Researcher: The target is a DJ-1/PfpI domain-containing protein from an Alphaproteobacteria bacterium: MLVLPGGVKALEKLRQEKHVPAFIARWNERRKPIASTCHGAQLLISAKVAKGRKLSAYYSIEDDVNNAGAQYVNAPFVVDGNLVSSPHYQWMGEWMNAAIDLARKA

The starting nanobody, numbered sequentially, is: QVQLQESGGGLVQAGGSLRLSCAASGSTFGISNMGWYRQAPGKQRELLASIDKKGGAVYADSVKDRFTISRDNAKNTVYLQINSLKPEDTAVYYCNSFKMIDEDEAYQYWGQGTQVTVSS

Modelled complex:
């Protein structure tokens, strides 16, 4: 399972490293489980794997998610195929339980 | 402060249905987003469904085909229709209200719960 945590400063650097978005794209091409939270969706956008998906993310990047061709959903967690996403660490328990359930099915 | 009261639980045979209700009272600012959880003995509380103020609903994968969340904003009430019940659905069911205030001030309010018991 690939976990994309929050952290704006780390994500700003990681999304500029060509190998990071490329790895995420290959992971998603294999339909392997991805769990993203908060700003972690910025890596999904840079990897070009957000288009056509329902997902949640940090509240301030709703427009970024929508403009990337995804559907932003404000909920404790959102399951869309191999992707489980959540907007905020207040939902860490709910998000991680859903991600573990997804990984057990994969 | 928001106060939540669940109702509609009880004893039901496997394959049966129940409609749970959660009435909200107190501050009107506290009912923007609503959720249903359950907790079986010896297990952690799990989120089953949530619904935003516009009616957008999401579900846990385990219940998505059997449970339906809905809301009546005029009555400040949220519902959970629980169908095709199994003994494994036996739990205390909790209503919760949560609001997102500037992301760092999110709060949750909980009801006292309603028991659902499914006999085989």
């Amino acid at each position: 399972m690939l976990v994309l945590p929050g952290g704006v400063k780390a994500l700003e650097k990681l999304r500029q490293e060509k190998h990071v978005p490329a790895f995420i794209a290959r992971w998603n091409e294999r339909r392997k489980p991805i769990a993203s939270t908060c700003h972690g969706a910025q890596l999904l956008i840079s990897a070009k794997v957000a288009k056509g998906r329902k997902l949640s993310a940090y509240y301030s990047i709703e427009d970024d998610v929508n403009n990337a061709g995804a559907q932003y959903v404000n909920a404790p967690f959102v399951v869309d195929g191999n992707l489980v996403s959540s907007p905020h660490y207040q939902w860490m328990g709910e998000w991680m339980n859903a991600a573990i359930d997804l990984a057990r099915k994969a | 402060q928001v106060q939540l009261q669940e109702s509609g639980g009880g004893l039901v045979q496997a394959g049966g249905s129940l409609r749970l209700s959660c009435a909200a009272s107190g501050s009107t600012f506290g009912i923007s987003n609503m959720g249903w959880y359950r907790q079986a003995p010896g297990k952690q509380r799990e989120l089953l469904a949530s619904i935003d103020k516009k009616g957008g609903a999401v579900y846990a994968d385990s219940v998505k085909d059997r449970f339906t969340i809905s809301r009546d904003n005029a009555k400040n009430t949220v519902y959970l229709q629980i169908n095709s019940l199994k003994p494994e659905d036996t739990a205390v069911y909790y209503c919760n209200s949560f609001k997102m205030i500037d992301e760092d001030e999110a709060y949750q309010y909980w009801g006292q719960g309603t028991q659902v018991t499914v006999s085989s």

Modeller: Every structure and binding outcome here is computed rather than measured.

Researcher: Binder Met100 rests against target Tyr59, Gln90 and Trp91, and binder Gln108 against that same tryptophan. Rate M100E/Q108N, in CDR3, as positive, negative or null for affinity.

Modeller: Strongly negative, by prediction. No reliable binding arrangement emerges. Lost packing around target Trp91 may unsettle this pose, though neither substitution can be blamed alone.

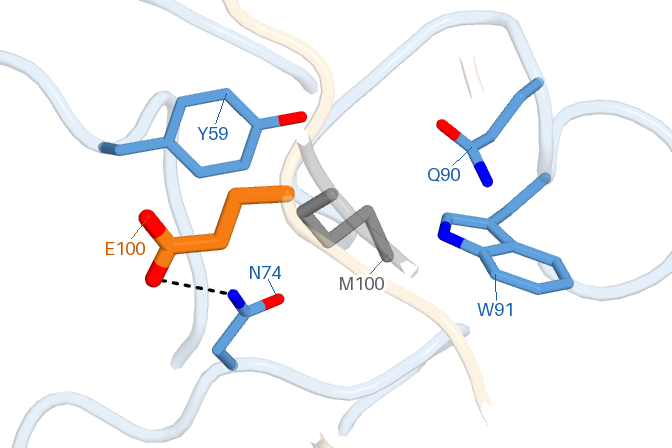
M100E beside target Tyr59, Asn74, Gln90 and Trp91, with the old side chain gray, the new orange and target residues blue. Throughout, dashed lines are the polar contacts of just the one model drawn; the discussion ignores those that don't recur across predictions.

Researcher: M100T/A106S changes that methionine and binder Ala106, which grazes target Gln90. Does it reduce binding?

Modeller: Yes, predicted binding falls, and the pose is uncertain. Threonine may be too short to replace methionine's packing.

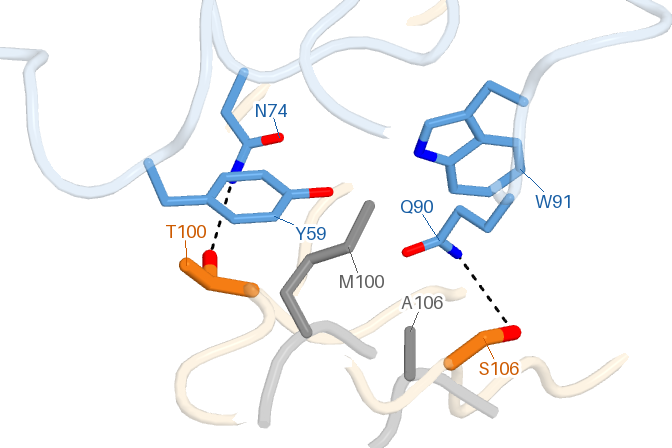
M100T/A106S with target Tyr59, Asn74, Gln90 and Trp91.

Researcher: Binder Ser32 in CDR1 and Tyr107 in CDR3 make no lasting target contact. Is the S32Y/Y107K variant a weaker or stronger partner?

Modeller: Stronger, as modelled, so it becomes the template for further substitutions. Neither new residue steadily touches the target. Elsewhere, binder Asp61, Ser62 and Glu105 gain contacts with target Leu102, Asp101 and Gln90 respectively, suggesting an indirect effect.

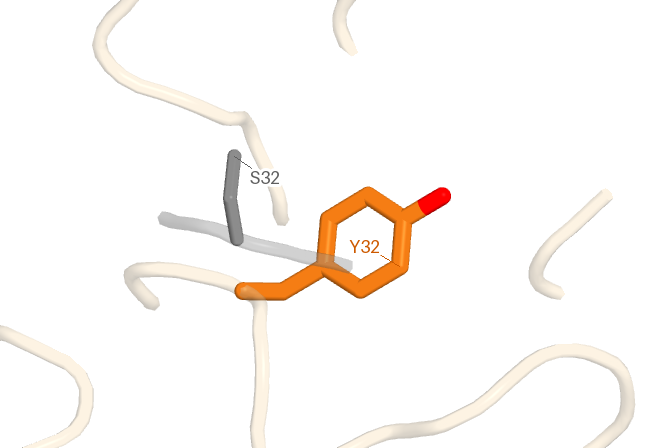
S32Y, with no target residue close enough to draw.

Researcher: Binder Met100 now lies against target Asn74, Ala75, Pro76 and Trp91, while binder Asp104 has no steady partner. What does M100E/D104Y do to the strength of the complex?

Modeller: It is predicted to strengthen it, and becomes the template. The pose shifts: binder Glu100 packs against target Tyr59 and His88 and hydrogen-bonds to Asn74 and Gln90. Binder Tyr104 makes a backbone hydrogen bond to target Tyr89, and binder Asn33 and Asp52 engage target Asn74. Glutamate seems to suit these more polar surroundings, though its earlier showing suggests it depends on the accompanying substitutions.

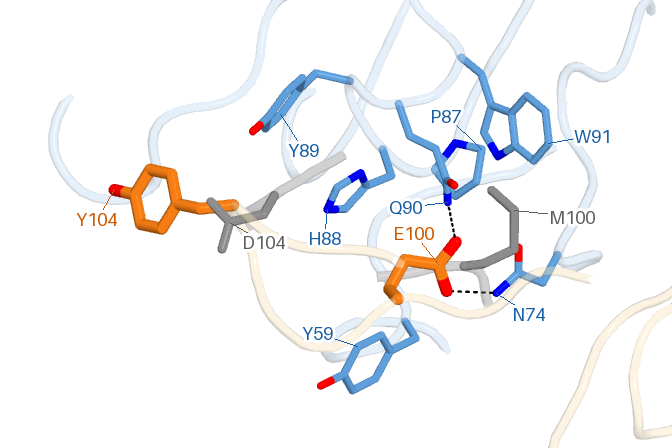
M100E/D104Y, the old binder overlaid on the new pose, with target Tyr59, Asn74, Pro87, His88, Tyr89, Gln90 and Trp91.

Researcher: Binder Asn33 touches target Asn74, and binder Ala106 touches target Gln90. How does N33T/A106M rate for affinity?

Modeller: Null, by prediction, so the template stays. The threonine hydrogen-bonds to target Asn74's backbone and the methionine contacts target Gln90 and Trp91. Binder Glu100 and Gln108 lose their hydrogen bonds to target Gln90, perhaps cancelling the gains.

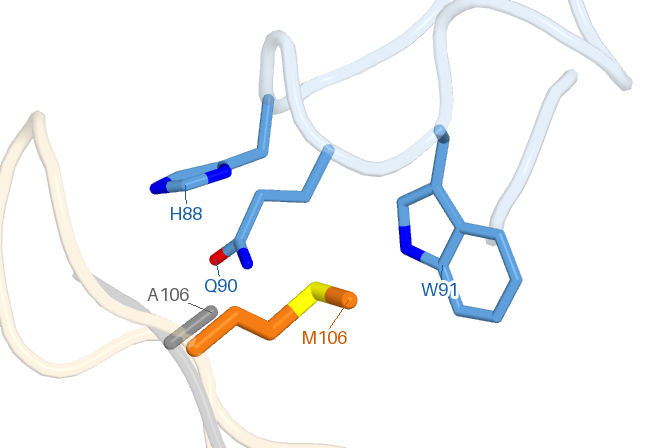
A106M with target His88, Gln90 and Trp91.

Researcher: F98Y/E100D alters binder Glu100, with its two hydrogen bonds, and Phe98, which covers target Asn74, Ala75, Pro76 and Trp91. Does it reduce binding?

Modeller: Yes, predicted binding drops sharply. Both new residues hydrogen-bond to target Asn74, but the aspartate sits near target Glu62, and binder Asp102 and Glu103 lose contacts. Charge repulsion and shorter reach are plausible causes, though the tyrosine may contribute.

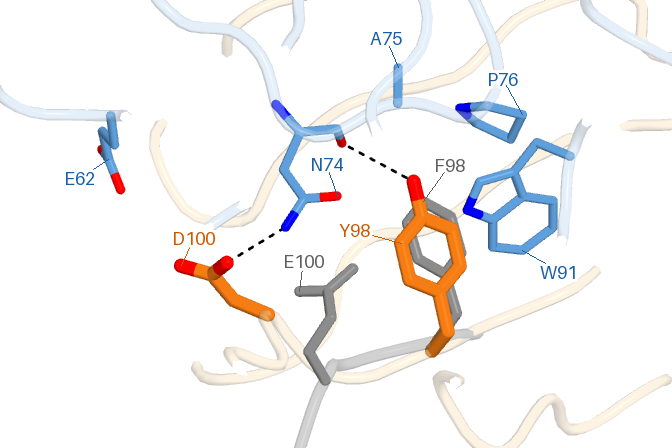
F98Y/E100D, the old binder overlaid on the new pose, with target Glu62, Asn74, Ala75, Pro76 and Trp91.

Researcher: Binder Gly56 brushes target Val73. Binder Glu103 packs against target His39 and Tyr58, with backbone hydrogen bonds to Tyr58 and His88. Is G56D/E103R a weaker or stronger partner?

Modeller: Much weaker, as modelled. The aspartate hydrogen-bonds to target Gln71, but the arginine only skims target Tyr58. A long, positive side chain probably fits glutamate's site poorly.

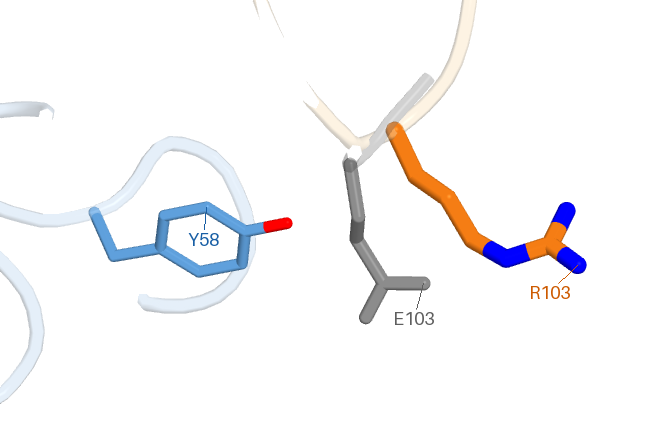
E103R, the old binder overlaid on the new pose, with target Tyr58.

Researcher: E103Y/A106S replaces that same glutamate and the alanine against target Gln90. What does it do to the complex?

Modeller: It is expected to weaken it greatly. The tyrosine contacts target Tyr58, His88 and Tyr89, and the serine hydrogen-bonds to target Gln90. However, contact with target His39 disappears and binder Phe98 and Glu100 lose contacts, so the ring may displace the loop.

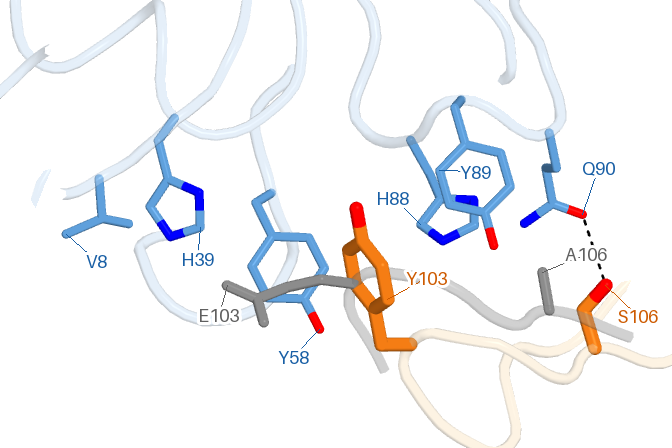
E103Y/A106S with target Val8, His39, Tyr58, His88, Tyr89 and Gln90.

Researcher: In CDR2, Ala57 has a backbone hydrogen bond to target Lys54, and binder Val58 meets target Val73 and Val78. Rate A57S/V58G for affinity.

Modeller: Negative, by prediction. Serine keeps the backbone bond, but glycine makes no steady contact. Losing valine's hydrophobic packing is the likely cost.

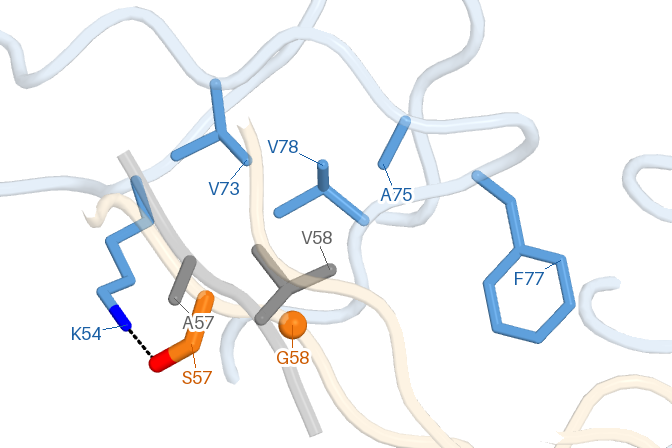
A57S/V58G with target Lys54, Val73, Ala75, Phe77 and Val78.

Researcher: Binder Lys99 grazes target Gln90, and binder Asp102 has a backbone hydrogen bond to target His88. Does K99S/D102Q reduce binding?

Modeller: Yes, predicted binding falls steeply. The glutamine lies against target Tyr59 without that backbone bond, and binder Glu100 also loses hold of target His88. Either substitution might reshape the loop.

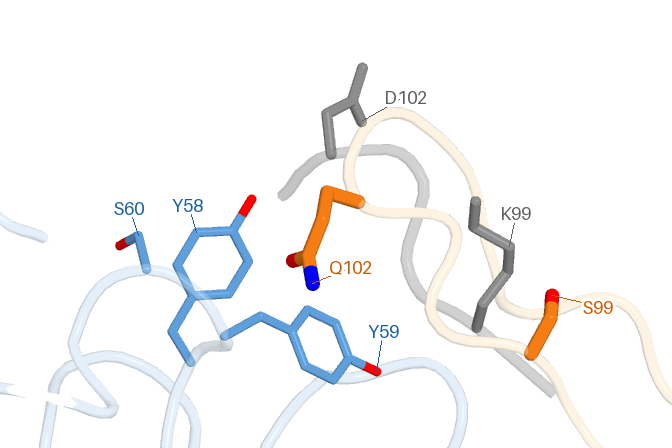
K99S/D102Q with target Tyr58, Tyr59 and Ser60.

Researcher: Binder Ser50 lightly touches target Asn74, Ala75 and Pro76, while binder Glu103 holds target His39, Tyr58 and His88. Is S50P/E103T weaker or stronger?

Modeller: Far weaker, as computed. Proline settles against target Ala75 and Pro76, but threonine hardly reaches target Tyr58 and His88. This again suggests the glutamate matters, although proline could also strain CDR2.

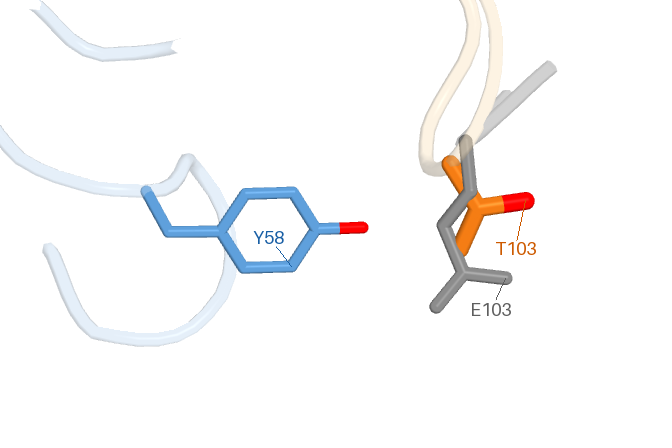
E103T, the old binder overlaid on the new pose, with target Tyr58.

Researcher: Binder Glu100 bonds to target Asn74 and Gln90, and binder Glu105 brushes target His88. What does E100M/E105D do to the complex?

Modeller: It is predicted to weaken it severely, leaving no dependable pose. Methionine cannot replace glutamate's hydrogen bonds, which the shifted interface may need, but its effect is not isolated.

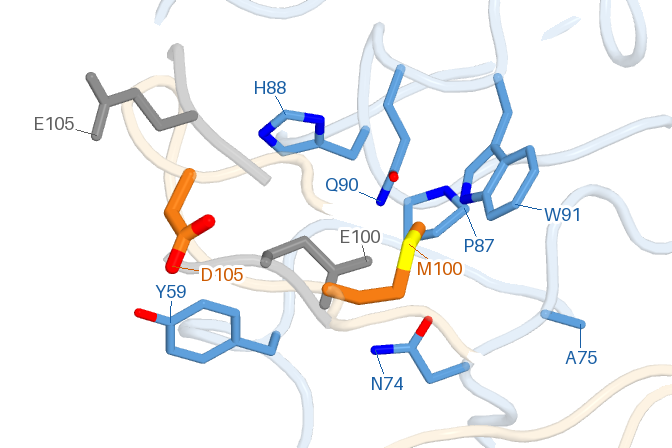
E100M/E105D overlaid on the template's pose, with target Tyr59, Asn74, Ala75, Pro87, His88, Gln90 and Trp91.

Researcher: Binder Asp102 has its backbone bond to target His88, and binder Gln108 contacts target Gln90 and Trp91. Rate D102S/Q108N for affinity.

Modeller: Null, as modelled, and the template stays. Serine keeps the backbone bond, and asparagine hydrogen-bonds to target Gln90 despite packing less. Preserving those bonds may suffice.

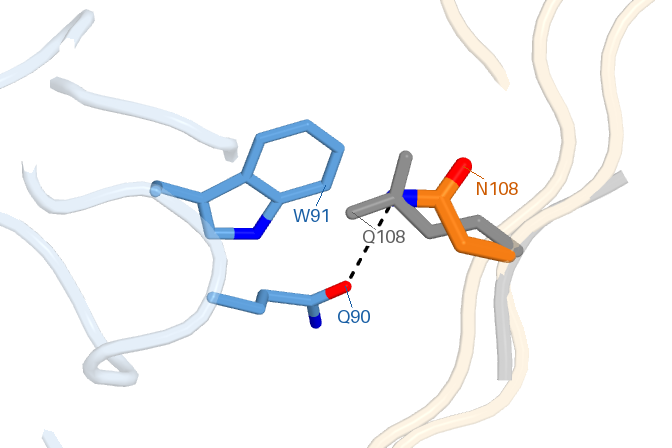
Q108N with target Gln90 and Trp91.

Researcher: Binder Ala57 has its backbone bond to target Lys54, and binder Lys99 skims target Gln90. Does A57T/K99R reduce binding?

Modeller: No, it increases predicted binding, and this variant becomes the template. Both contacts stay as they were, so they do not explain the gain.

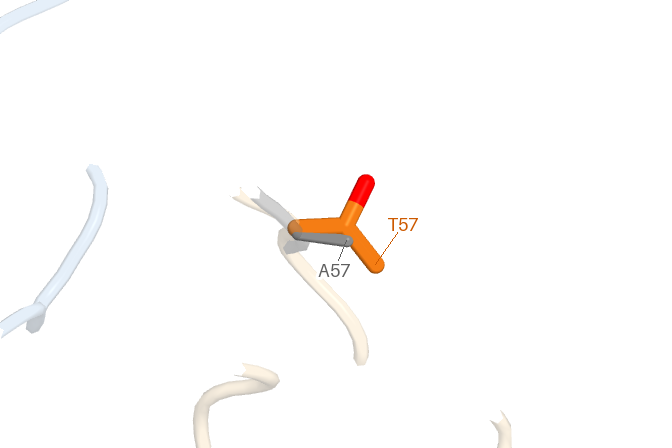
A57T, with no target residue close enough to draw.

Researcher: Binder Asp52 packs against target Asn74 and hydrogen-bonds to its backbone, while binder Arg99 grazes target Gln90. Is D52P/R99S weaker or stronger?

Modeller: Much weaker, by prediction, with no trustworthy pose. Proline lacks aspartate's polar side chain and may distort CDR2, though losing arginine could matter too.

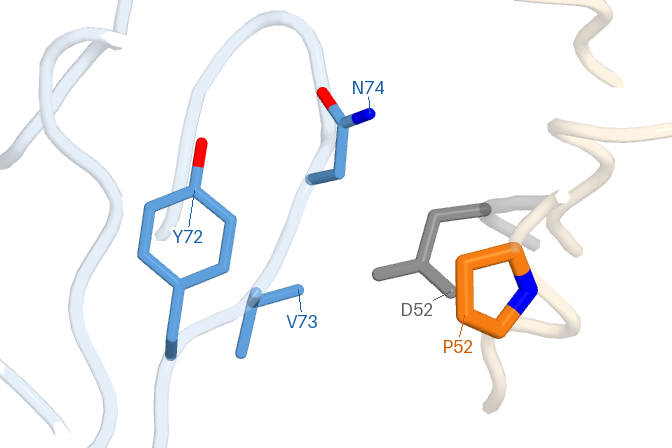
D52P with target Tyr72, Val73 and Asn74.

Researcher: R99Q/I101A changes that arginine and binder Ile101, which has a backbone hydrogen bond to target Tyr59. What happens to the complex?

Modeller: Its computed strength falls greatly. Alanine keeps the bond and touches target His88, while glutamine brushes target Tyr59 and Gln90. Binder Glu100 and Glu103 lose contacts, so the replaced side chains may support the loop's shape.

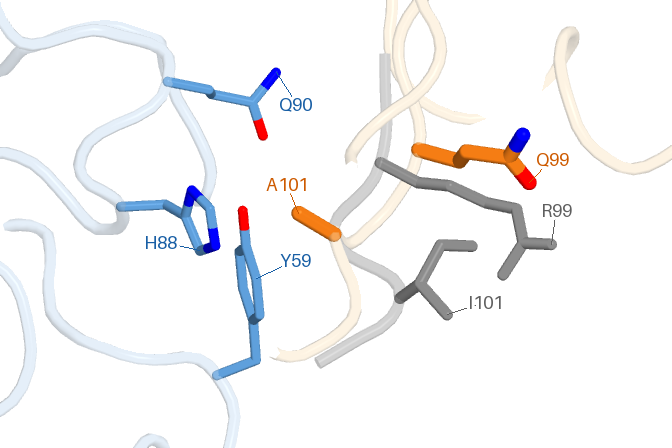
R99Q/I101A with target Tyr59, His88 and Gln90.

Researcher: Binder Asp52 bonds to target Asn74, and binder Tyr104 has its backbone bond to target Tyr89. Rate D52I/Y104F for affinity.

Modeller: Strongly negative, as predicted without any clear pose. Isoleucine cannot supply aspartate's side-chain hydrogen bond, a plausible cause, though tyrosine's missing hydroxyl may count too.

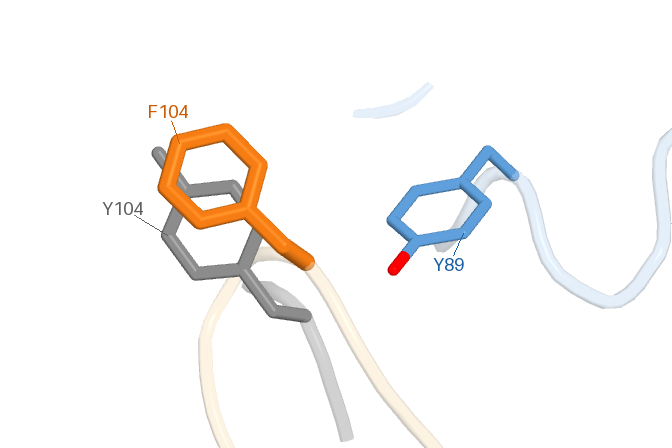
Y104F with target Tyr89.

Researcher: N96L/Y104K replaces that tyrosine and binder Asn96, which just reaches target Trp91. Does it reduce binding?

Modeller: Yes, predicted binding declines. Leucine packs against target Trp91, but lysine loses the backbone bond to target Tyr89, and binder Glu103 leaves target His39. Tyrosine may help position this stretch of backbone.

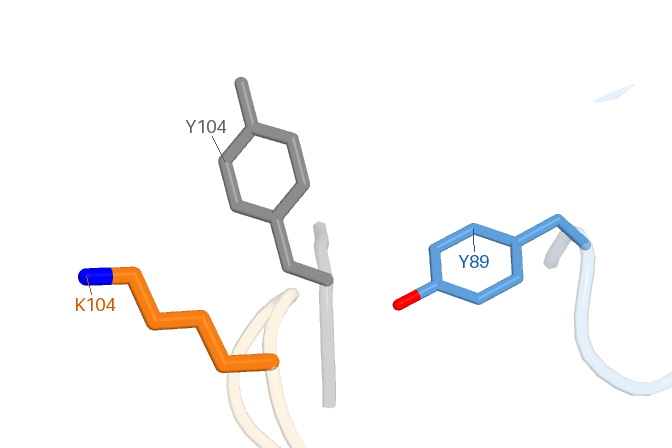
Y104K with target Tyr89.

Researcher: Binder Thr57 and Tyr104 make backbone bonds to target Lys54 and Tyr89 respectively. Is T57I/Y104L weaker or stronger?

Modeller: Far weaker, as modelled. Isoleucine keeps its bond, but leucine only grazes target His88 and Tyr89, and binder Asn33 and Glu100 lose contacts. Hydrophobic bulk alone seems not to replace tyrosine, although isoleucine may share the blame.

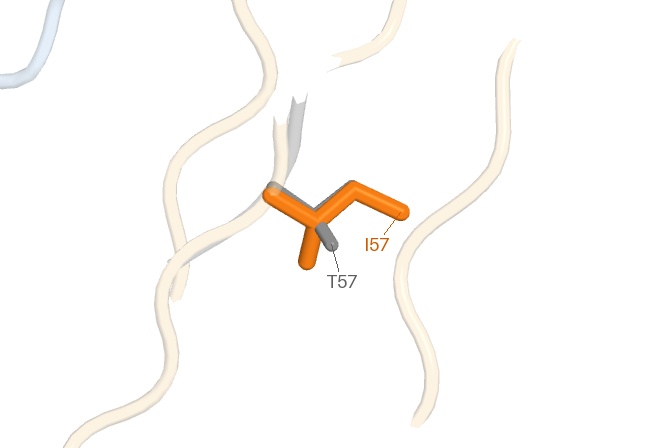
T57I, with no target residue close enough to draw.

Researcher: Which design is best overall?

Modeller: The one carrying S32Y/A57T/K99R/M100E/D104Y/Y107K, predicted to bind far better than the start, with a confidently modelled interface: QVQLQESGGGLVQAGGSLRLSCAASGSTFGIYNMGWYRQAPGKQRELLASIDKKGGTVYADSVKDRFTISRDNAKNTVYLQINSLKPEDTAVYYCNSFREIDEYEAKQYWGQGTQVTVSS

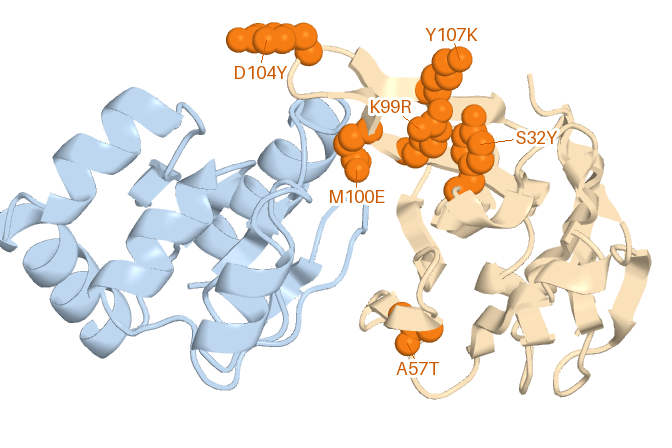
The final complex, with the target pale blue, the binder pale orange and side chains that differ from the start as orange spheres.

Researcher: What does this target want from a binder?

Modeller: The predictions favor hydrophobic packing beside a network of hydrogen bonds. Binder Leu47, Val58 and Phe98 cover the target's Val73 to Val78 stretch, with the phenylalanine also reaching target Trp91. Binder Asn33 and Asp52 engage target Asn74, binder Tyr37 hydrogen-bonds to target Glu94, and binder Lys54 forms a salt bridge with target Glu62.

In CDR3, they favor glutamates at 100 and 103, tyrosine at 104, an amide at 108, and a loop shape that preserves backbone bonds to target Tyr58, Tyr59, His88 and Tyr89. Binder position 102 tolerates serine, and every variant without a basic residue at 99 fares worse.

They disfavor proline or isoleucine at binder position 52, glycine at 58, and replacing either glutamate or Tyr104 once that network forms. Because the substitutions come in pairs, these single-position preferences remain inferences. New contacts tend not to help when established ones are lost.